# Mutating a nanobody against a BON domain-containing protein

The target was a BON domain-containing protein from an Armatimonadota bacterium, possibly just one domain of it.

Target sequence: MRVGCDIRSHDEQDPLSPSGDALVRQRVYDAIDAEEMLRDASIEASVTDGVALLRGEVATETQRSRIEAVVSQVEGVTGIQNEIRIRQ

Starting nanobody, numbered sequentially along the chain: QVQLQESGGGLVQAGGSLKLSCTASGLTLSTYSVGWFRQIARKKREFVASISPGSGYTNYLDSVKGRFIISRDDAKNTLYLQMNSLKPEDTAVYYCAASKIIIIRNFNREPDYWGQGTQVTVSS

Predicted complex (target, then binder):
Amino acid sequence: MRVGCDIRSHDEQDPLSPSGDALVRQRVYDAIDAEEMLRDASIEASVTDGVALLRGEVATETQRSRIEAVVSQVEGVTGIQNEIRIRQ
Amino acid sequence: QVQLQESGGGLVQAGGSLKLSCTASGLTLSTYSVGWFRQIARKKREFVASISPGSGYTNYLDSVKGRFIISRDDAKNTLYLQMNSLKPEDTAVYYCAASKIIIIRNFNREPDYWGQGTQVTVSS
Repeated sequence: MRVGCDIRSHDEQDPLSPSGDALVRQRVYDAIDAEEMLRDASIEASVTDGVALLRGEVATETQRSRIEAVVSQVEGVTGIQNEIRIRQ
Repeated sequence: QVQLQESGGGLVQAGGSLKLSCTASGLTLSTYSVGWFRQIARKKREFVASISPGSGYTNYLDSVKGRFIISRDDAKNTLYLQMNSLKPEDTAVYYCAASKIIIIRNFNREPDYWGQGTQVTVSS
């Protein structure tokens, strides 16, 4: 339910605004969550002007590369800064 | 000193093919996100295709998907763009670029390095 004073709902849908980054961030999480091989991965994403910053740890380089590939297809993502580490 | 050098441009008939090359010196392409951009007349450079560091997953502009194929030869430190089924609207100066931030469609950051560009002209 929206409060009657919320005049920013249109801007929240704009992928080129801070609220649009929140939508893209959710799409990133949804895309990662859909991948079976990433079920045990602990990944944090933040999005700024469409650039997704990915942090966390995975067990293998294959998993890190898969996350990059998955996120690269997300609507609104314009770049990826991958800071995911391989668990040692 | 980093350099990206494009080659392979030229004049080709509609429906034809060209293969562009971009050879790097002073950097290892496989550690960068690398891609092709094009500039039509006085328009902004537009993303065409990119390939990721390491694993080599690819991204394409929708209008070139299925016609263009990006690839990388790590031993030759060279990026390629195979352009098939060329159309007059593909006429542009093509640039290769390298970036530590992975290049995706509508990339809104400045790549770390640009090539000098190579002209592709597709005649009717």

All structures and binding outcomes here were predicted by computer, not measured.

## Step 1: S52Y and I101L

Once S52Y and I101L were adopted, the binder was predicted to bind far more loosely. Its Ser52 in CDR2 had grazed Glu68 on the target's helix, while Ile101 in CDR3 had rested against Gly79 on a target strand. The variant had no reliable docked position. A bulky tyrosine may have crowded the helix, or leucine's different branching may have fitted the strand poorly. Neither mutation was kept.

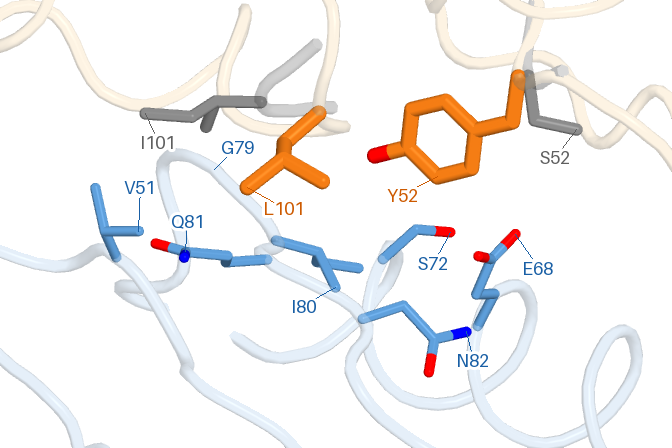
S52Y and I101L laid onto the earlier pose near target Glu68 and Gly79, with old side chains gray, new ones orange and target residues blue. Each close-up shows one of several predicted models, with close polar atoms joined by dashes; some don't hold up in repeat predictions, and the text doesn't count them.

## Step 2: S55Q

What S55Q produced was essentially unaltered predicted binding. The binder's Ser55 in CDR2 only brushed Ser65 on the target's helix, and glutamine did the same. The longer polar side chain apparently found nothing more to hold, so serine stayed.

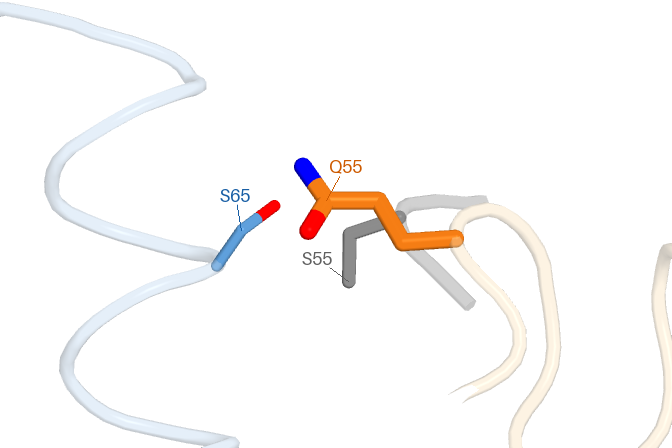
S55Q beside target Ser65.

## Step 3: I101R, N106Y and F107Y

With I101R, N106Y and F107Y engineered into CDR3, the binder became a far looser predicted partner. Its Ile101 and Phe107 had both leaned on target Gly79, and Asn106 had skimmed Thr78. The new complex could not be placed with confidence. Glycine leaves the strand backbone exposed for nonpolar groups to cover, a job that may suit charged arginine poorly. No mutation was isolated, though, and all were dropped.

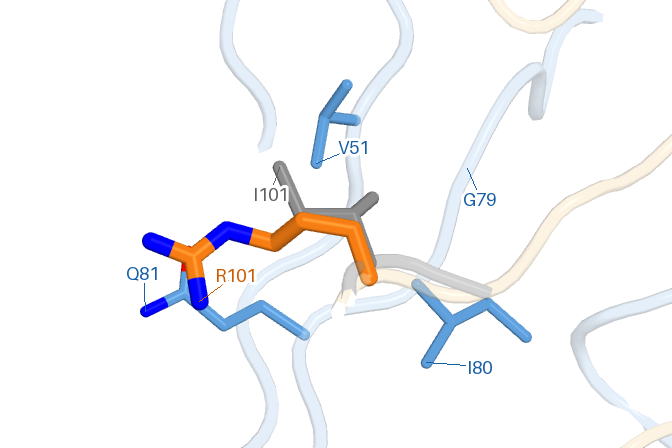
I101R laid onto the earlier pose, near target Val51, Gly79, Ile80 and Gln81.

## Step 4: R105K

With R105K, the binder was predicted to grip the target far worse. Its Arg105 in CDR3 had made only glancing contact with the target's loop residues Val77 and Thr78, yet the lysine variant lacked a dependable pose. The contacts did not explain so large an effect from a swap that preserved the charge. Arginine stayed.

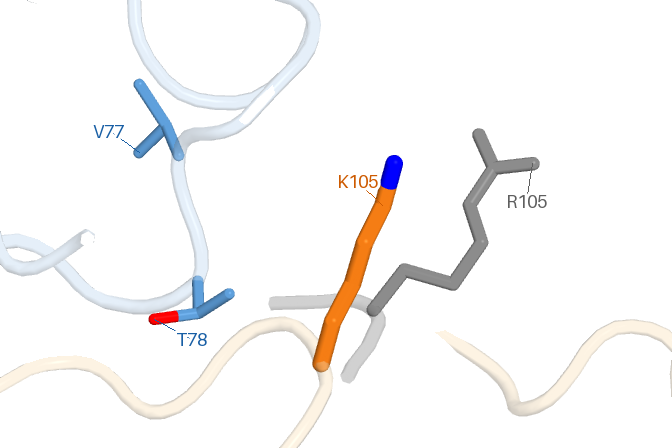
R105K near target Val77 and Thr78.

## Step 5: Y57T, I102L and N106R

The variant with Y57T, I102L and N106R looked like a worse binder in the prediction than the best design so far. Binder Tyr57 in CDR2 had covered target Glu68, Ala69 and Ser72 and hydrogen-bonded to the Glu68 backbone, whereas threonine made no lasting contact. In CDR3, Leu102 preserved isoleucine's packing against target Glu68 and Ile80 and its backbone bond with Ile80. Arg106 merely brushed target Pro15 and Thr78.

Elsewhere, binder Arg105 gained a hydrogen bond to the target's Val74 backbone, and Asn108 lost its bond to Thr78. Uncovering the helix was one plausible cause of the decline. The set was discarded.

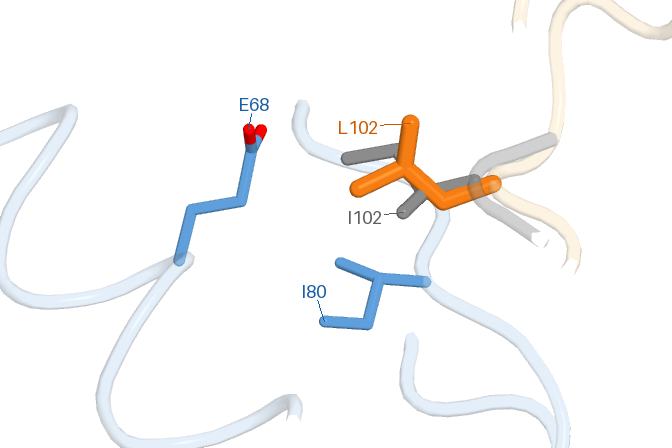
I102L against target Glu68 and Ile80.

## Step 6: I101S, R105W and E110D

With I101S, R105W and E110D introduced into CDR3, predicted affinity fell sharply, and no convincing complex emerged. Serine offered less nonpolar surface than the binder's Ile101 had laid over target Gly79, and tryptophan put a large ring where Arg105 had just reached Val77 and Thr78. Binder Glu110 had made no consistent contact. Lost packing or crowding could have been responsible, and none of the mutations went forward.

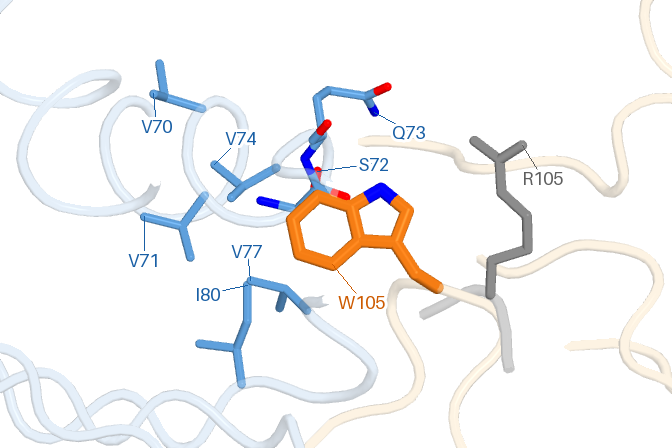
R105W laid onto the earlier pose, near target Ser72, Gln73, Val74 and Val77.

## Step 7: I104F and N108G

Once I104F and N108G were adopted in CDR3, modelled binding was far looser. Binder Ile104 had nestled between target Ser72 and the stretch from Val77 to Ile80, with a backbone hydrogen bond to Thr78. Asn108 had hydrogen-bonded to target Thr78 and the Asp49 backbone. The variant found no trustworthy pose. Phenylalanine may have been too large for that niche, and glycine had no amide side chain to bond with. Both were rejected.

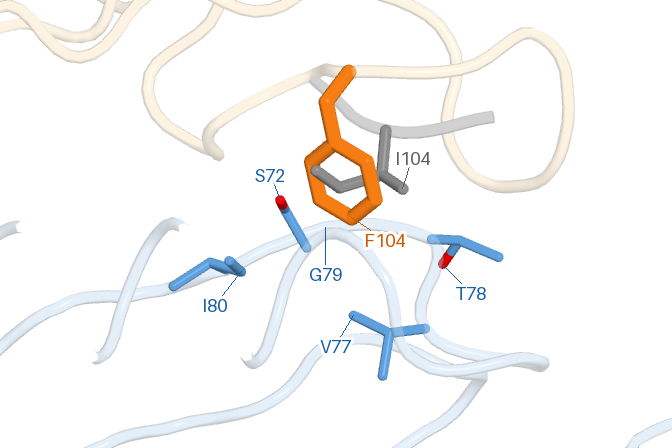
I104F among target Ser72, Val77, Thr78, Gly79 and Ile80.

## Step 8: N108D

What N108D produced was much weaker predicted binding, with no well-defined pose. Aspartate is about the size of the binder's Asn108, but its side chain normally cannot donate a hydrogen bond. That probably mattered for the contacts with target Thr78 and the Asp49 backbone, and the new negative charge may also have repelled Asp49. Asparagine was retained.

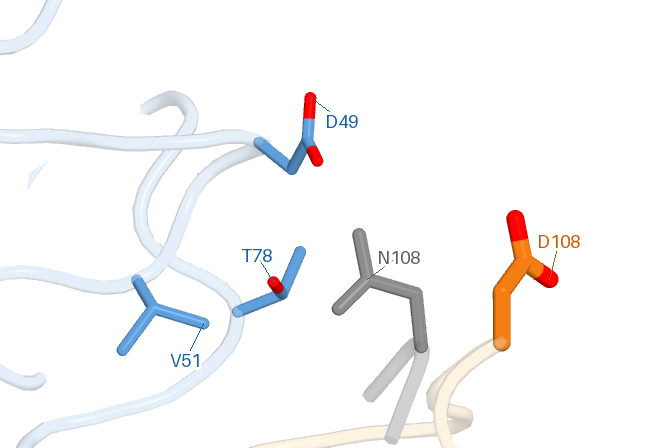
N108D near target Asp49, Val51 and Thr78.

## Step 9: L29F and N59F

With L29F and N59F engineered in, the binder became a tighter predicted partner. Its position 29 in CDR1 made no sustained target contact with either side chain. In CDR2, Asn59 had only skimmed target Ser72 and Gln73, while phenylalanine settled against Ser72. Better coverage of the helix may have helped, although an indirect effect of Phe29 was also possible. This became the best design so far.

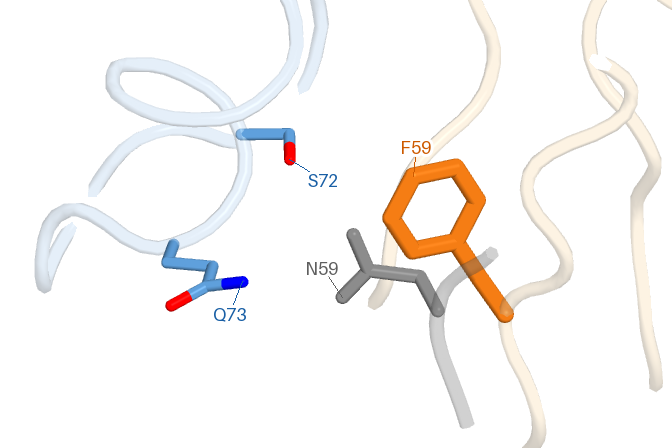
N59F beside target Ser72 and Gln73.

## Step 10: Y57V, F59N and I104T

With Y57V, F59N and I104T, the binder was predicted to grip the target better still. Its Tyr57 had by then been resting only on target Ala69, whereas valine lay across Ser65, Glu68 and Ala69. The restored Asn59 replaced ring packing with hydrogen bonds to Ser72 and Gln73. Thr104 kept isoleucine's contacts with target Ser72, Gly79 and Ile80 and hydrogen-bonded to the Thr78 backbone, though it no longer packed against that residue.

Binder Ser52 and Ser55 also gained hydrogen bonds to target Glu68, and Ser55 pressed against Ser65. In exchange, binder Phe107 lost its packing with Gly79, Arg109 its packing with Val51, and Asn108 its bond to Asp49. Smaller side chains seemingly let CDR2 sit closer to the helix, but no single mutation could be credited. All were carried forward.

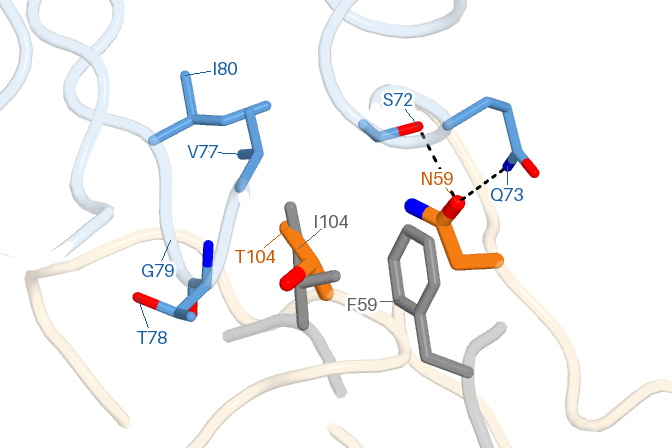
I104T and F59N near target Ser72, Gln73, Thr78, Gly79 and Ile80.

## Step 11: V57P, I102F and N106R

The variant with V57P, I102F and N106R looked like a far worse binder in the prediction than the best design so far. Binder Pro57 kept valine's contacts with target Glu68 and Ala69 but lost Ser65, and nearby Ser55 let go of both Ser65 and Glu68. Phe102 kept isoleucine's contacts and added target Asn82. Arg106, replacing a marginal asparagine contact, lay against target Thr78 and hydrogen-bonded to the Val74 backbone. Those CDR3 additions perhaps could not offset a disturbed CDR2. The set was dropped.

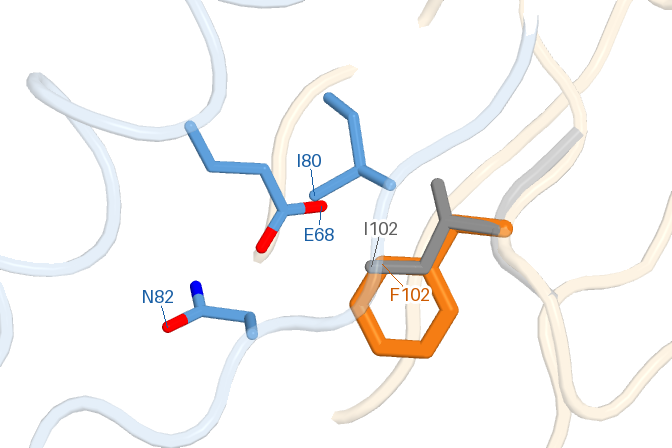
I102F near target Glu68, Ile80 and Asn82.

## Step 12: S55G

With S55G introduced, predicted affinity fell. Binder Ser55 had been touching target Ser65 and hydrogen-bonding to Arg64 and Glu68. Glycine made no persistent contact, and binder Ser52 lost its own bond to Glu68. Removing the side chain probably loosened this part of CDR2, so serine stayed.

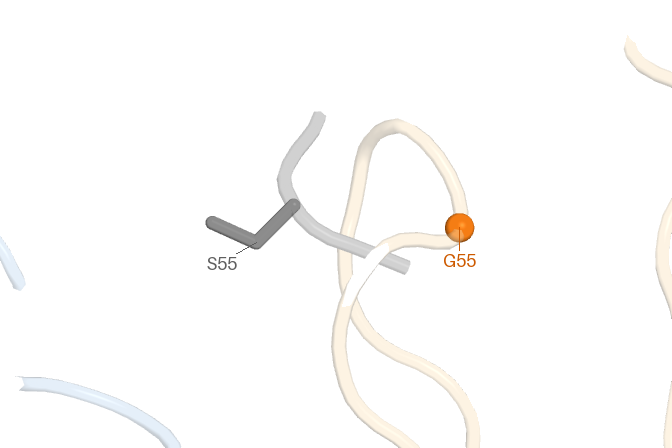
S55G with the old binder laid onto the new pose and no target residue close enough to draw.

## Step 13: I102F

Once I102F was adopted on its own, the binder was predicted to bind more loosely. Like isoleucine, its Phe102 sat against target Glu68 and Ile80 and kept the backbone bond with Ile80. It also reached Asn82, but binder Ser55 lost its bond to Glu68. The ring may have nudged CDR2 out of position. This loss was milder than in step 11, suggesting that the other mutations had contributed there. Isoleucine remained.

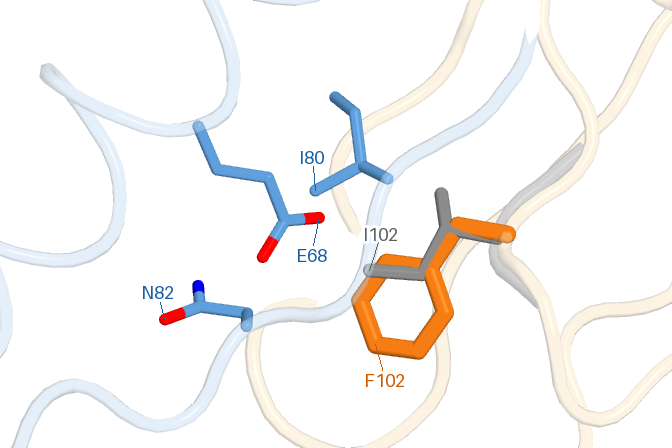
I102F on its own, against target Glu68, Ile80 and Asn82.

## Step 14: R105K

What R105K produced this time was about the same predicted binding. Binder Arg105 had been hydrogen-bonding to target Gln73, which lysine only grazed, while binder Arg109 regained contact with Val51. The Gln73 bond therefore seemed dispensable. The contrast with step 4 showed how much a prediction can depend on the surrounding design. Lysine was not taken forward.

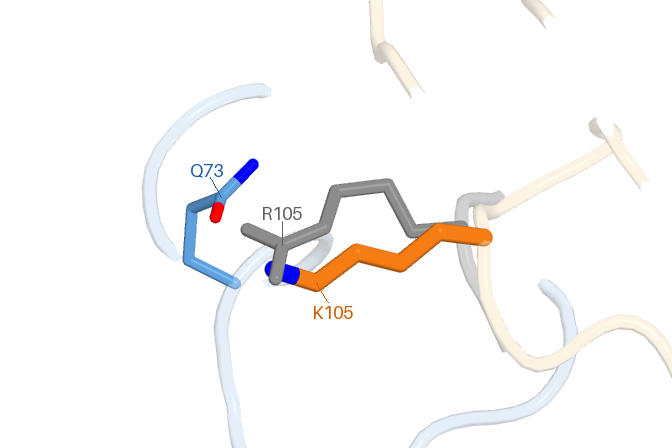
R105K beside target Gln73.

## Step 15: V57Y and N59K

With V57Y and N59K engineered into CDR2, the binder became a far looser predicted partner, without a credible pose. Its Val57 had fitted against target Ser65, Glu68 and Ala69, and Asn59 had hydrogen-bonded to Ser72 and Gln73. Tyrosine had been accommodated earlier but may have been too bulky for the new arrangement, and lysine may have been unable to reproduce the short amide's bonds. Neither was kept.

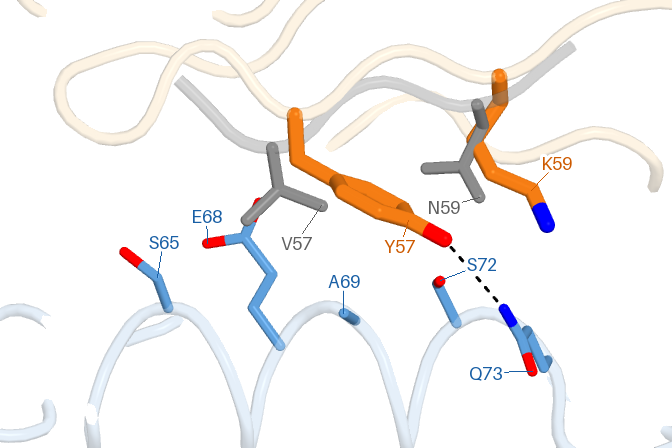
V57Y and N59K facing target Ser65, Glu68, Ala69, Ser72 and Gln73.

## Step 16: R105P

With R105P, the binder was predicted to grip the target better. Its Pro105 gave up arginine's hydrogen bond to target Gln73 and only lightly touched Ser72 and Gln73, so direct contacts did not explain the gain. Proline restricts the backbone and may have steadied CDR3 in a suitable shape. This became the best design so far.

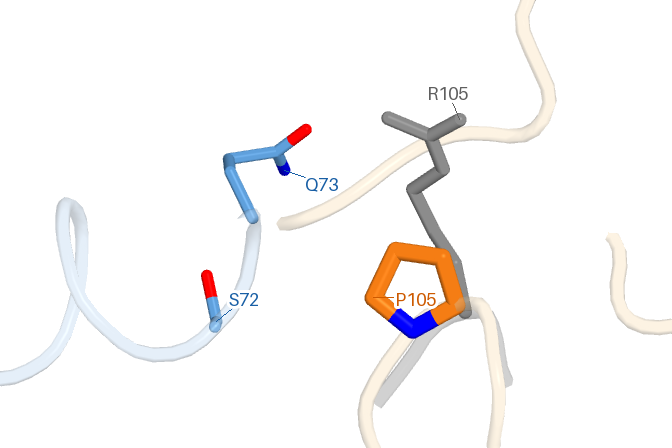
R105P near target Ser72 and Gln73.

## Step 17: P105L and F107T

The variant with P105L and F107T looked like a worse binder in the prediction than the best design so far. Binder Leu105 formed a backbone hydrogen bond with target Ser72, which proline had only brushed. Thr107 grazed target Thr78, whereas phenylalanine had also reached Gly79.

Binder Asn106 gained a bond to the target's Val74 backbone, and Thr104 and Arg109 came to rest against Thr78, but Thr104 lost its bond to the Thr78 backbone. The loop had apparently rearranged, perhaps through losing proline's stiffness or phenylalanine's bulk. Both mutations were discarded.

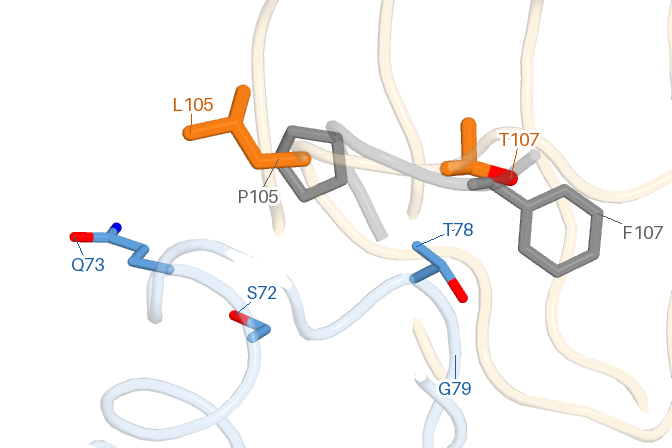
P105L and F107T near target Ser72, Gln73, Thr78 and Gly79.

## Step 18: S55H

With S55H introduced, predicted affinity held roughly steady. Binder His55 traded serine's contact with target Ser65 and hydrogen bond to Glu68 for packing against Glu61, further along the helix. One foothold apparently substituted for another, which glycine had been unable to manage. Serine stayed.

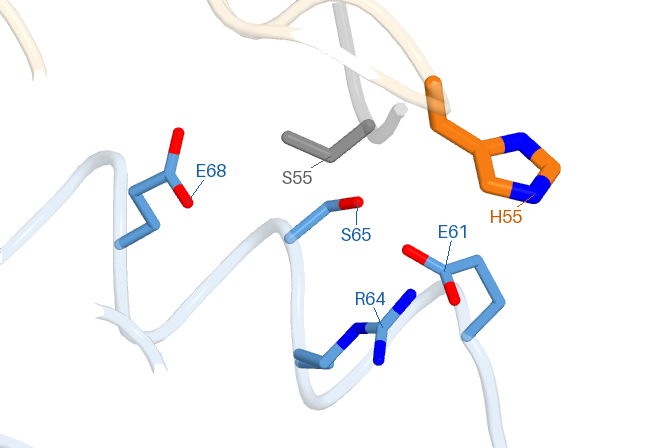
S55H near target Glu61, Arg64, Ser65 and Glu68.

## The overall best design

The design from step 16 came out best, carrying L29F, Y57V, I104T and R105P. It was predicted to bind far better than the starting nanobody, and its interface was modelled with confidence.

Final sequence: QVQLQESGGGLVQAGGSLKLSCTASGLTFSTYSVGWFRQIARKKREFVASISPGSGVTNYLDSVKGRFIISRDDAKNTLYLQMNSLKPEDTAVYYCAASKIIITPNFNREPDYWGQGTQVTVSS

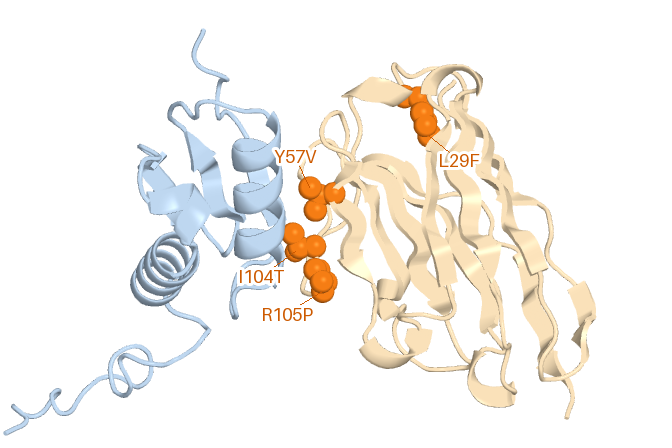
The whole final complex, with the target pale blue, the binder pale orange and side chains that differ from the start as orange spheres.

## What this target wants from a binder

Along the target's helix, the predictions favored compact CDR2 side chains. Binder Ser52 and Ser55 hydrogen-bonded to Glu68, Val57 covered Ser65, Glu68 and Ala69, and Asn59 bonded to Ser72 and Gln73. Position 55 also accepted histidine and, in the starting design, glutamine.

Along the target's Thr78 to Ile80 stretch, they favored backbone hydrogen bonds and modestly sized, branched CDR3 side chains. Binder Ile101 covered Gly79, Ile102 paired with the Ile80 backbone, and Thr104 fitted between helix and strand while bonding to the Thr78 backbone. Asn108 and Arg109 added hydrogen bonds to Thr78. Proline was preferred at binder position 105, probably for loop shape.

The clearest things to avoid in the binder were glycine at 55, phenylalanine at 102 and, at least in the starting design, aspartate at 108. Replacing Ile101 or putting aromatic rings at 52 or 104 also accompanied large predicted losses, though only in combination with other mutations. Overall, the predictions favored a close fit to both helix and strand over extra contacts from larger side chains.